# Side-chain changes in a minibinder for an acyl carrier protein

The site on this acyl carrier protein from Actinomycetes poses a mixed chemical problem. Phenylalanine, leucine and isoleucine side chains lie beside charged residues and a loop with accessible backbone, so a binder has to cover a greasy surface while accommodating the polar groups around it.

Target sequence: MRAIDYPRVLEEVEACWRDVAPTSAMTLAPHDNLFEGGADSFTFIRLVRSVEAACEVTLPLLEVFEDPQLATIARCVIEARRR

Starting binder, 68 residues: MSELKKAVMEYIEKLKKKVKETGGENSEVAIKILDLLEKGLKKIDDEDMIEELEPFLNRLVEQIKEAQ

Backbone model:
Amino acid sequence: MRAIDYPRVLEEVEACWRDVAPTSAMTLAPHDNLFEGGADSFTFIRLVRSVEAACEVTLPLLEVFEDPQLATIARCVIEARRR
Amino acid sequence: MSELKKAVMEYIEKLKKKVKETGGENSEVAIKILDLLEKGLKKIDDEDMIEELEPFLNRLVEQIKEAQ
Repeated sequence: MRAIDYPRVLEEVEACWRDVAPTSAMTLAPHDNLFEGGADSFTFIRLVRSVEAACEVTLPLLEVFEDPQLATIARCVIEARRR
Repeated sequence: MSELKKAVMEYIEKLKKKVKETGGENSEVAIKILDLLEKGLKKIDDEDMIEELEPFLNRLVEQIKEAQ
């Protein structure tokens, strides 16, 4: 994974989180668990779809669900773009 | 419960049964995901939100098949 790409992609993922997050949700650090930070299942689905649309990728749902963090989504975006 | 919600709940249950019968390496993770989605679905009555779930489930099924 290239270090330069990660910060840019993480910013895009964070923007998507802000768009879908409920008003009661906390601002998340990149390694915070999304569900502990206020996401429910549907917030998570909407986040994934928003990231896929913004970044033009298809995310590996099993991997993202197993470790639901903004950092994980960003890494998955970078890996998906290589394909 | 709406007809759409009933149909999606039944779809999730069928998927859980199929995943358990298949039993591949990712079956335990897939069951956890399906349980989480089912719990979320039970809490909502918004039909537009429920409609968002169905295509997501279809994608999850495809990715489970690819991981087998």

All structures and mutation effects here are inferred from computational predictions, not measured.

In the starting model, binder helix 2 lies against target F35, I45, L62 and F65, while helix 3 runs from target F42 and R46 to the loop at L59 and P60. Each candidate is made from the best design so far, the incumbent, and compared with it.

## Q63Y

With Q63Y present, the binder's hold on the target is predicted to loosen. Binder Q63, in helix 3, hydrogen-bonds to the backbone of target L59 and L61 and rests against P60 and L61. The tyrosine candidate cannot be placed reliably, so a poor fit of the bulky ring is only an inference. Q63 stays.

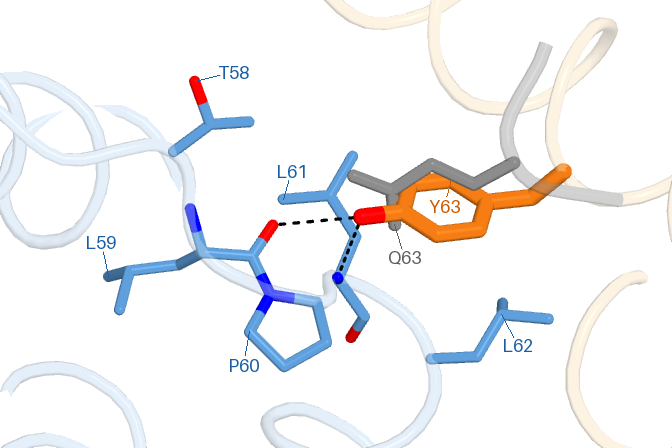
Q63Y beside target L59, P60 and L61, with the old side chain in gray, the new one in orange and target residues in blue. Only one of the repeated predictions is pictured each time, with dashes for its possible hydrogen bonds; a bond that most other predictions lack is treated as absent in the text.

## Q63L

The binder bearing Q63L is expected to stick less well than the incumbent. Leucine still touches target L61, but its side chain cannot form hydrogen bonds. Binder L60 and I64 also lose target L62, although binder V29 gains it. The new packing apparently fails to repay these losses, and the mutation is dropped.

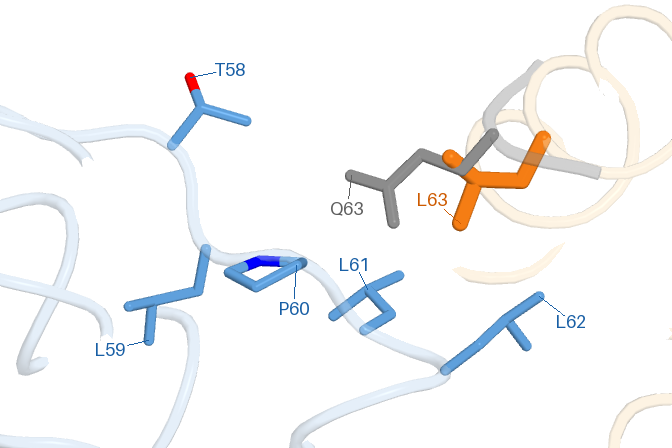
Q63L with the target stretch from T58 to L62.

## Q63I

In the model, the Q63I binder engages the target about as tightly as the incumbent does. Isoleucine likewise gives up the hydrogen bonds and the contacts of binder L60 and I64 with target L62, but it reaches both L61 and L62 itself. Suitably shaped packing may therefore offset the loss of the amide. With no gain, the starting design remains the incumbent.

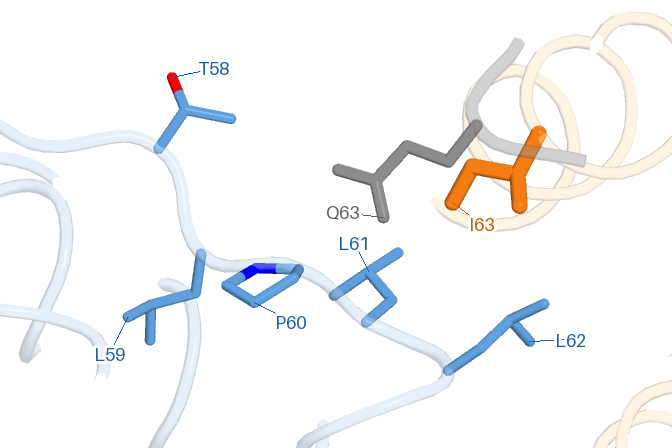
Q63I near target P60, L61 and L62.

## F56L+R59H

Carrying F56L+R59H, the binder forms a far weaker predicted interaction than the incumbent. In helix 3, binder F56 lies against target I45, L61 and F65, while binder R59 makes a salt bridge with target E52 and a hydrogen bond to the L59 backbone. Leucine offers less surface, and histidine is shorter than arginine and mostly uncharged. No dependable complex emerges, and the two effects cannot be separated. Neither mutation is kept.

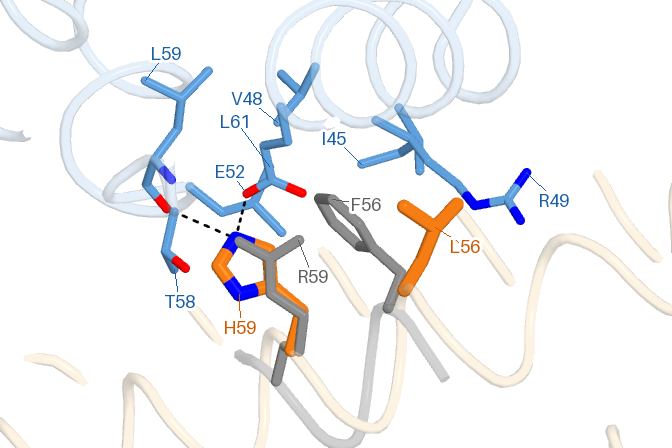
F56L+R59H among target I45, E52, L59 and L61.

## V29E+L36N

V29E+L36N is predicted to weaken binding. In helix 2, binder V29 grazes target L62 and E66, and binder L36 sits against target F35 and F65. Glutamate might repel E66, and asparagine might suit the aromatic rings poorly, but the candidate's placement is too uncertain to confirm either idea. The pair is discarded.

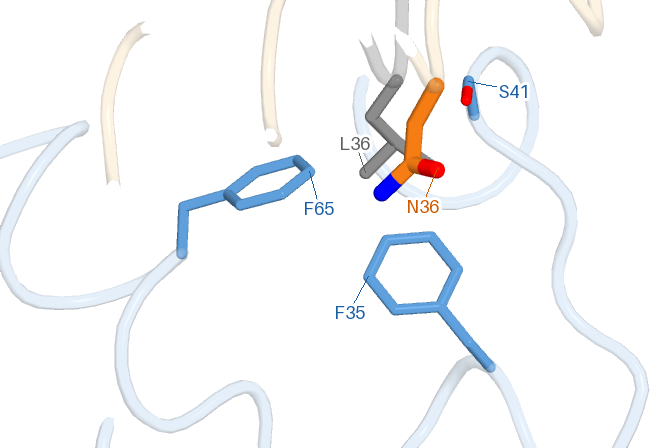
L36N with target F35, S41 and F65.

## L53V

Provided L53V is present, the binder's modelled hold on the target tightens. This helix 3 position touches target F42 both before and after the change. Elsewhere, binder L41 gains contact with target F42 and binder V29 with target L62, while binder I64 loses L62. The smaller valine may let helix 2 settle closer to the target. This candidate becomes the incumbent.

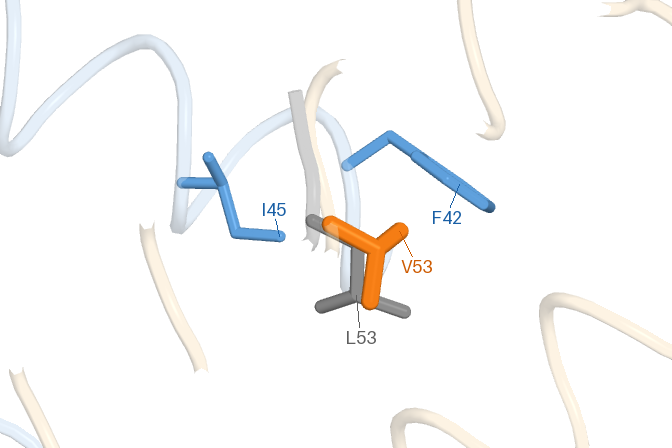
L53V next to target F42 and I45.

## L36Q

The binder bearing L36Q is predicted to stick about as well as the incumbent. Binder L36 contacts target F35, S41 and F65. Glutamine keeps both aromatic neighbours and hydrogen-bonds to S41, a benefit that may just balance the cost of taking its amide out of water. L36 is retained.

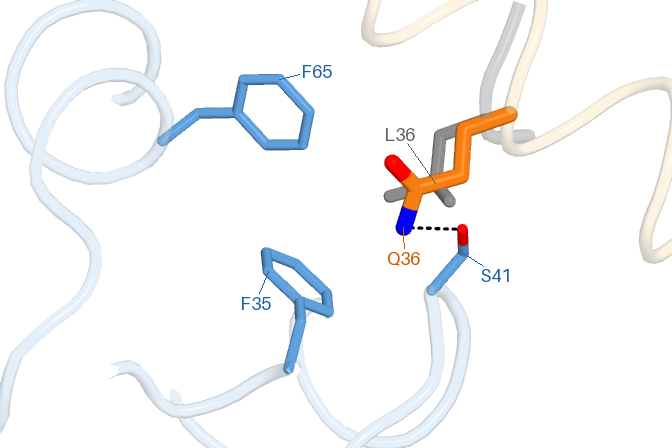
L36Q alongside target F35, S41 and F65.

## M49K

The M49K binder is computed to engage the target more tightly than the incumbent does. Methionine and lysine both lean on target F42 from helix 3, so the contacts do not explain the gain. One possibility is that lysine's hydrocarbon stem preserves the packing while its charged tip favors the surrounding water. M49K joins L53V in the incumbent.

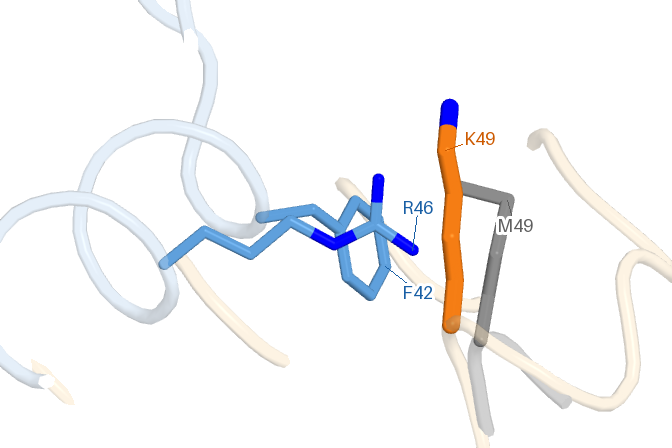
M49K near target F42 and R46.

## F56M

Carrying F56M, the binder is expected to interact with the target far more weakly. In the incumbent, binder F56 meets target F44, I45 and L61. Methionine keeps I45 and L61 but misses F44, while binder L41 loses target F42 and binder L60 loses target L61. The broad, rigid ring seems to support packing beyond its own position in a way that a flexible chain cannot. F56 stays.

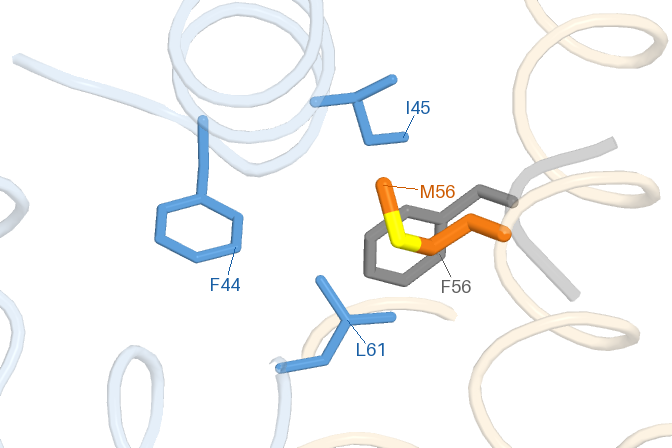
F56M with target F44, I45 and L61.

## L36I

The predicted effect of L36I is that binding gets weaker. Where leucine touches target F35, S41 and F65, isoleucine reaches only F65, and binder L60 loses target L61. Since glutamine is tolerated here, the trouble may be isoleucine's branch next to the backbone, which could alter how the helix sits. The mutation is not kept.

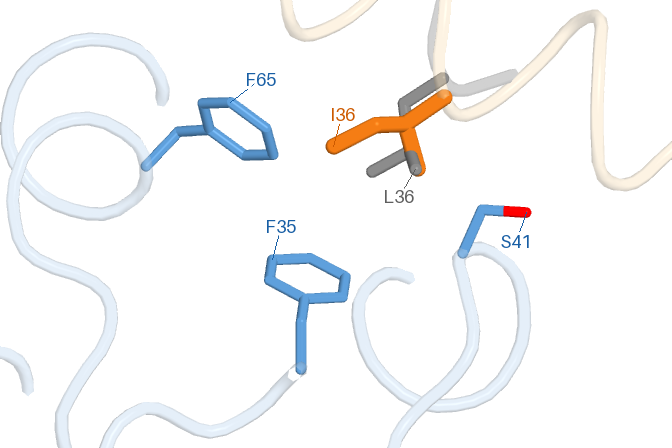
L36I beside target F35, S41 and F65.

## K49Y

With K49Y in place, the binder's hold is expected to loosen. Tyrosine keeps lysine's contact with target F42 and adds packing and a hydrogen bond at target S41. However, binder L41 and I44 lose F42, and binder E52 no longer packs against target R46. The ring probably displaces its neighbours, costing more than its own contacts return. K49 is retained.

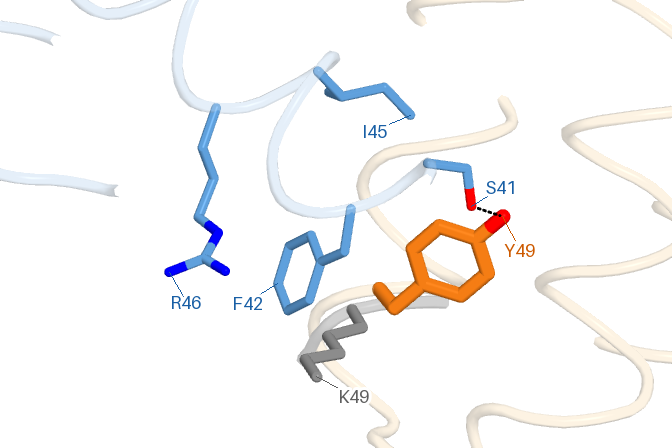
K49Y among target S41, F42, I45 and R46.

## F56A

The binder bearing F56A is predicted to stick far less well than the incumbent. Alanine removes the ring that meets target F44, I45 and L61, and the model finds no trustworthy arrangement of the complex. Together with F56M, this suggests that the aromatic side chain anchors the interface. The incumbent is unchanged.

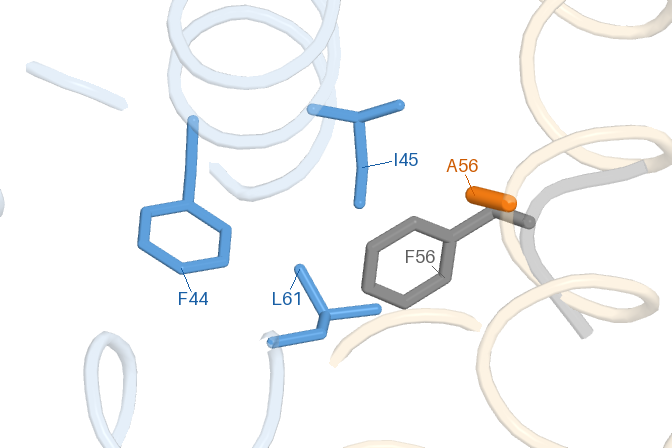
F56A with target F44, I45 and L61.

## I33L+R59K

In the prediction, the I33L+R59K binder engages the target more tightly than the incumbent does. In helix 2, binder position 33 keeps target F65 and trades L62 for F44, while binder A30 picks up L62. In helix 3, binder K59 preserves the salt bridge to target E52 and the contact with L61, and also lies against that glutamate. Arginine's hydrogen bond to the target L59 backbone disappears, as does the packing of binder Q63 against target L61.

Better coverage of the aromatic surface could explain the gain, as could a better fit at target E52, but neither mutation is tested alone. Both are carried forward.

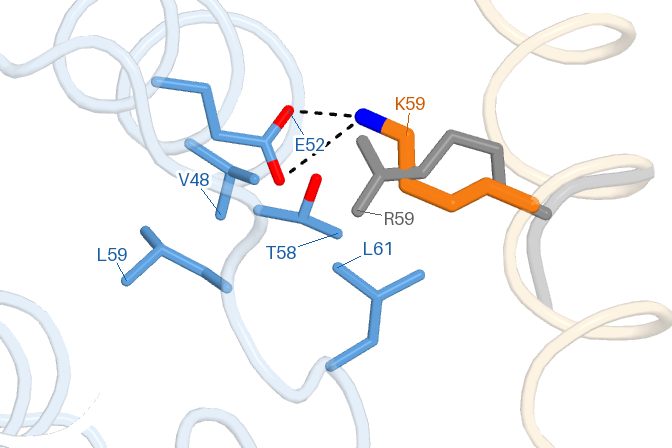
R59K near target E52, L59 and L61.

## V29I

Carrying V29I, the binder forms a modelled interaction that roughly matches the incumbent's. Valine and isoleucine both contact target L62, F65 and E66, so the extra carbon finds no new partner. Binder Q63 gains contact with target P60, without evident benefit. V29 stays.

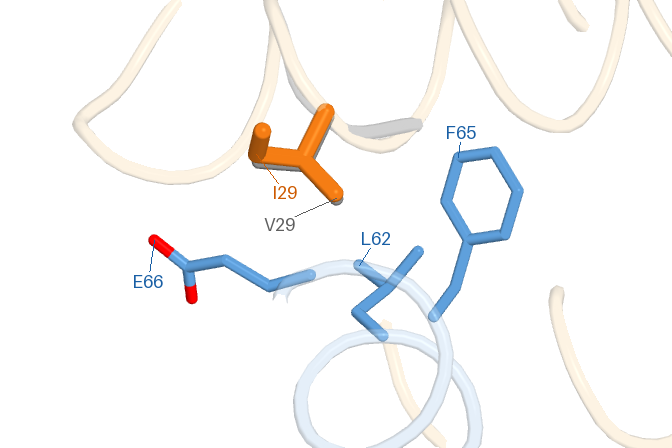
V29I beside target L62, F65 and E66.

## L36A

The expected effect of L36A is that binding gets neither stronger nor weaker. Alanine gives up leucine's packing against target F35, S41 and F65, and only brushes S41 and F65. Those contacts thus appear dispensable in this incumbent, which fits the idea that L36I suffers from its shape more than from lost surface. L36A is not adopted.

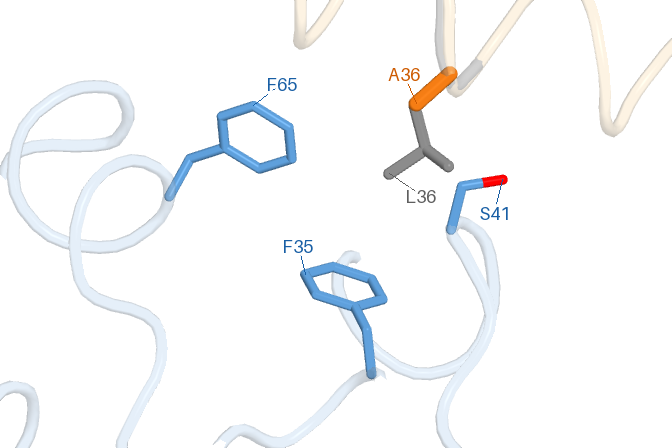
L36A with target F35, S41 and F65.

## V29I+D35N

With V29I+D35N present, the binder's predicted hold stays about the same. Binder I29 again contacts target L62, F65 and E66, as valine does. Binder position 35, also in helix 2, makes no lasting target contact as either aspartate or asparagine, so its charge seems to matter little. Neither mutation is kept.

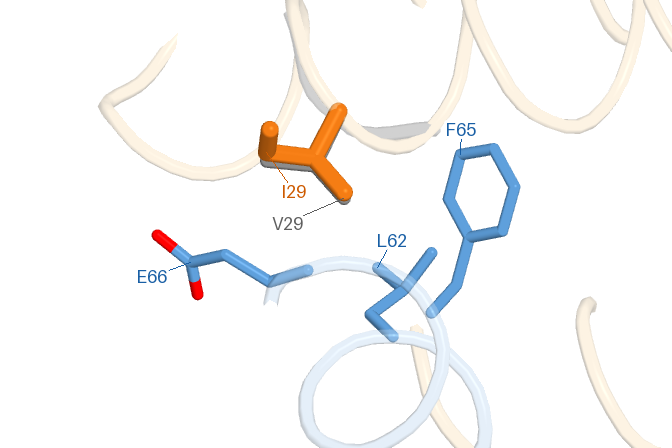
V29I near target L62, F65 and E66.

## The design with I33L+M49K+L53V+R59K

The best design overall carries I33L+M49K+L53V+R59K. It is predicted to bind far better than the starting design, and its interface is modelled with confidence.

Final sequence: MSELKKAVMEYIEKLKKKVKETGGENSEVAIKLLDLLEKGLKKIDDEDKIEEVEPFLNKLVEQIKEAQ

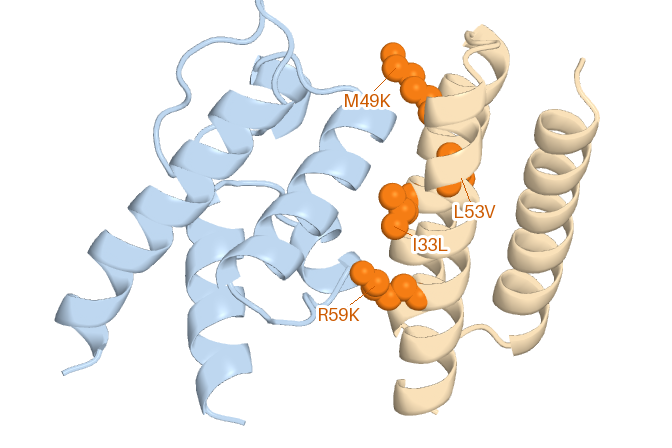
The whole final complex, with the target in pale blue, the binder in pale orange and the side chains that differ from the start as orange spheres.

The predictions favor a hydrophobic core built around binder F56, whose ring meets target F44, I45 and L61. Around target F42, they prefer a compact valine at binder position 53 and lysine at 49, with binder L41 and I44 completing the cover. Binder L33 and K59 are favored as a pair, the leucine against target F44 and F65 and the lysine opposite target E52. Binder E52 forms another salt bridge, to target R46, although its contribution is untested.

At binder position 63, the predictions accept glutamine for its hydrogen bonds to the target backbone, or isoleucine about equally. Position 29 takes valine or isoleucine, and position 36 tolerates leucine, glutamine or alanine. The changes to avoid, by these predictions, are tyrosine at 49, tyrosine or leucine at 63, isoleucine at 36 and, above all, a smaller, non-aromatic side chain at 56.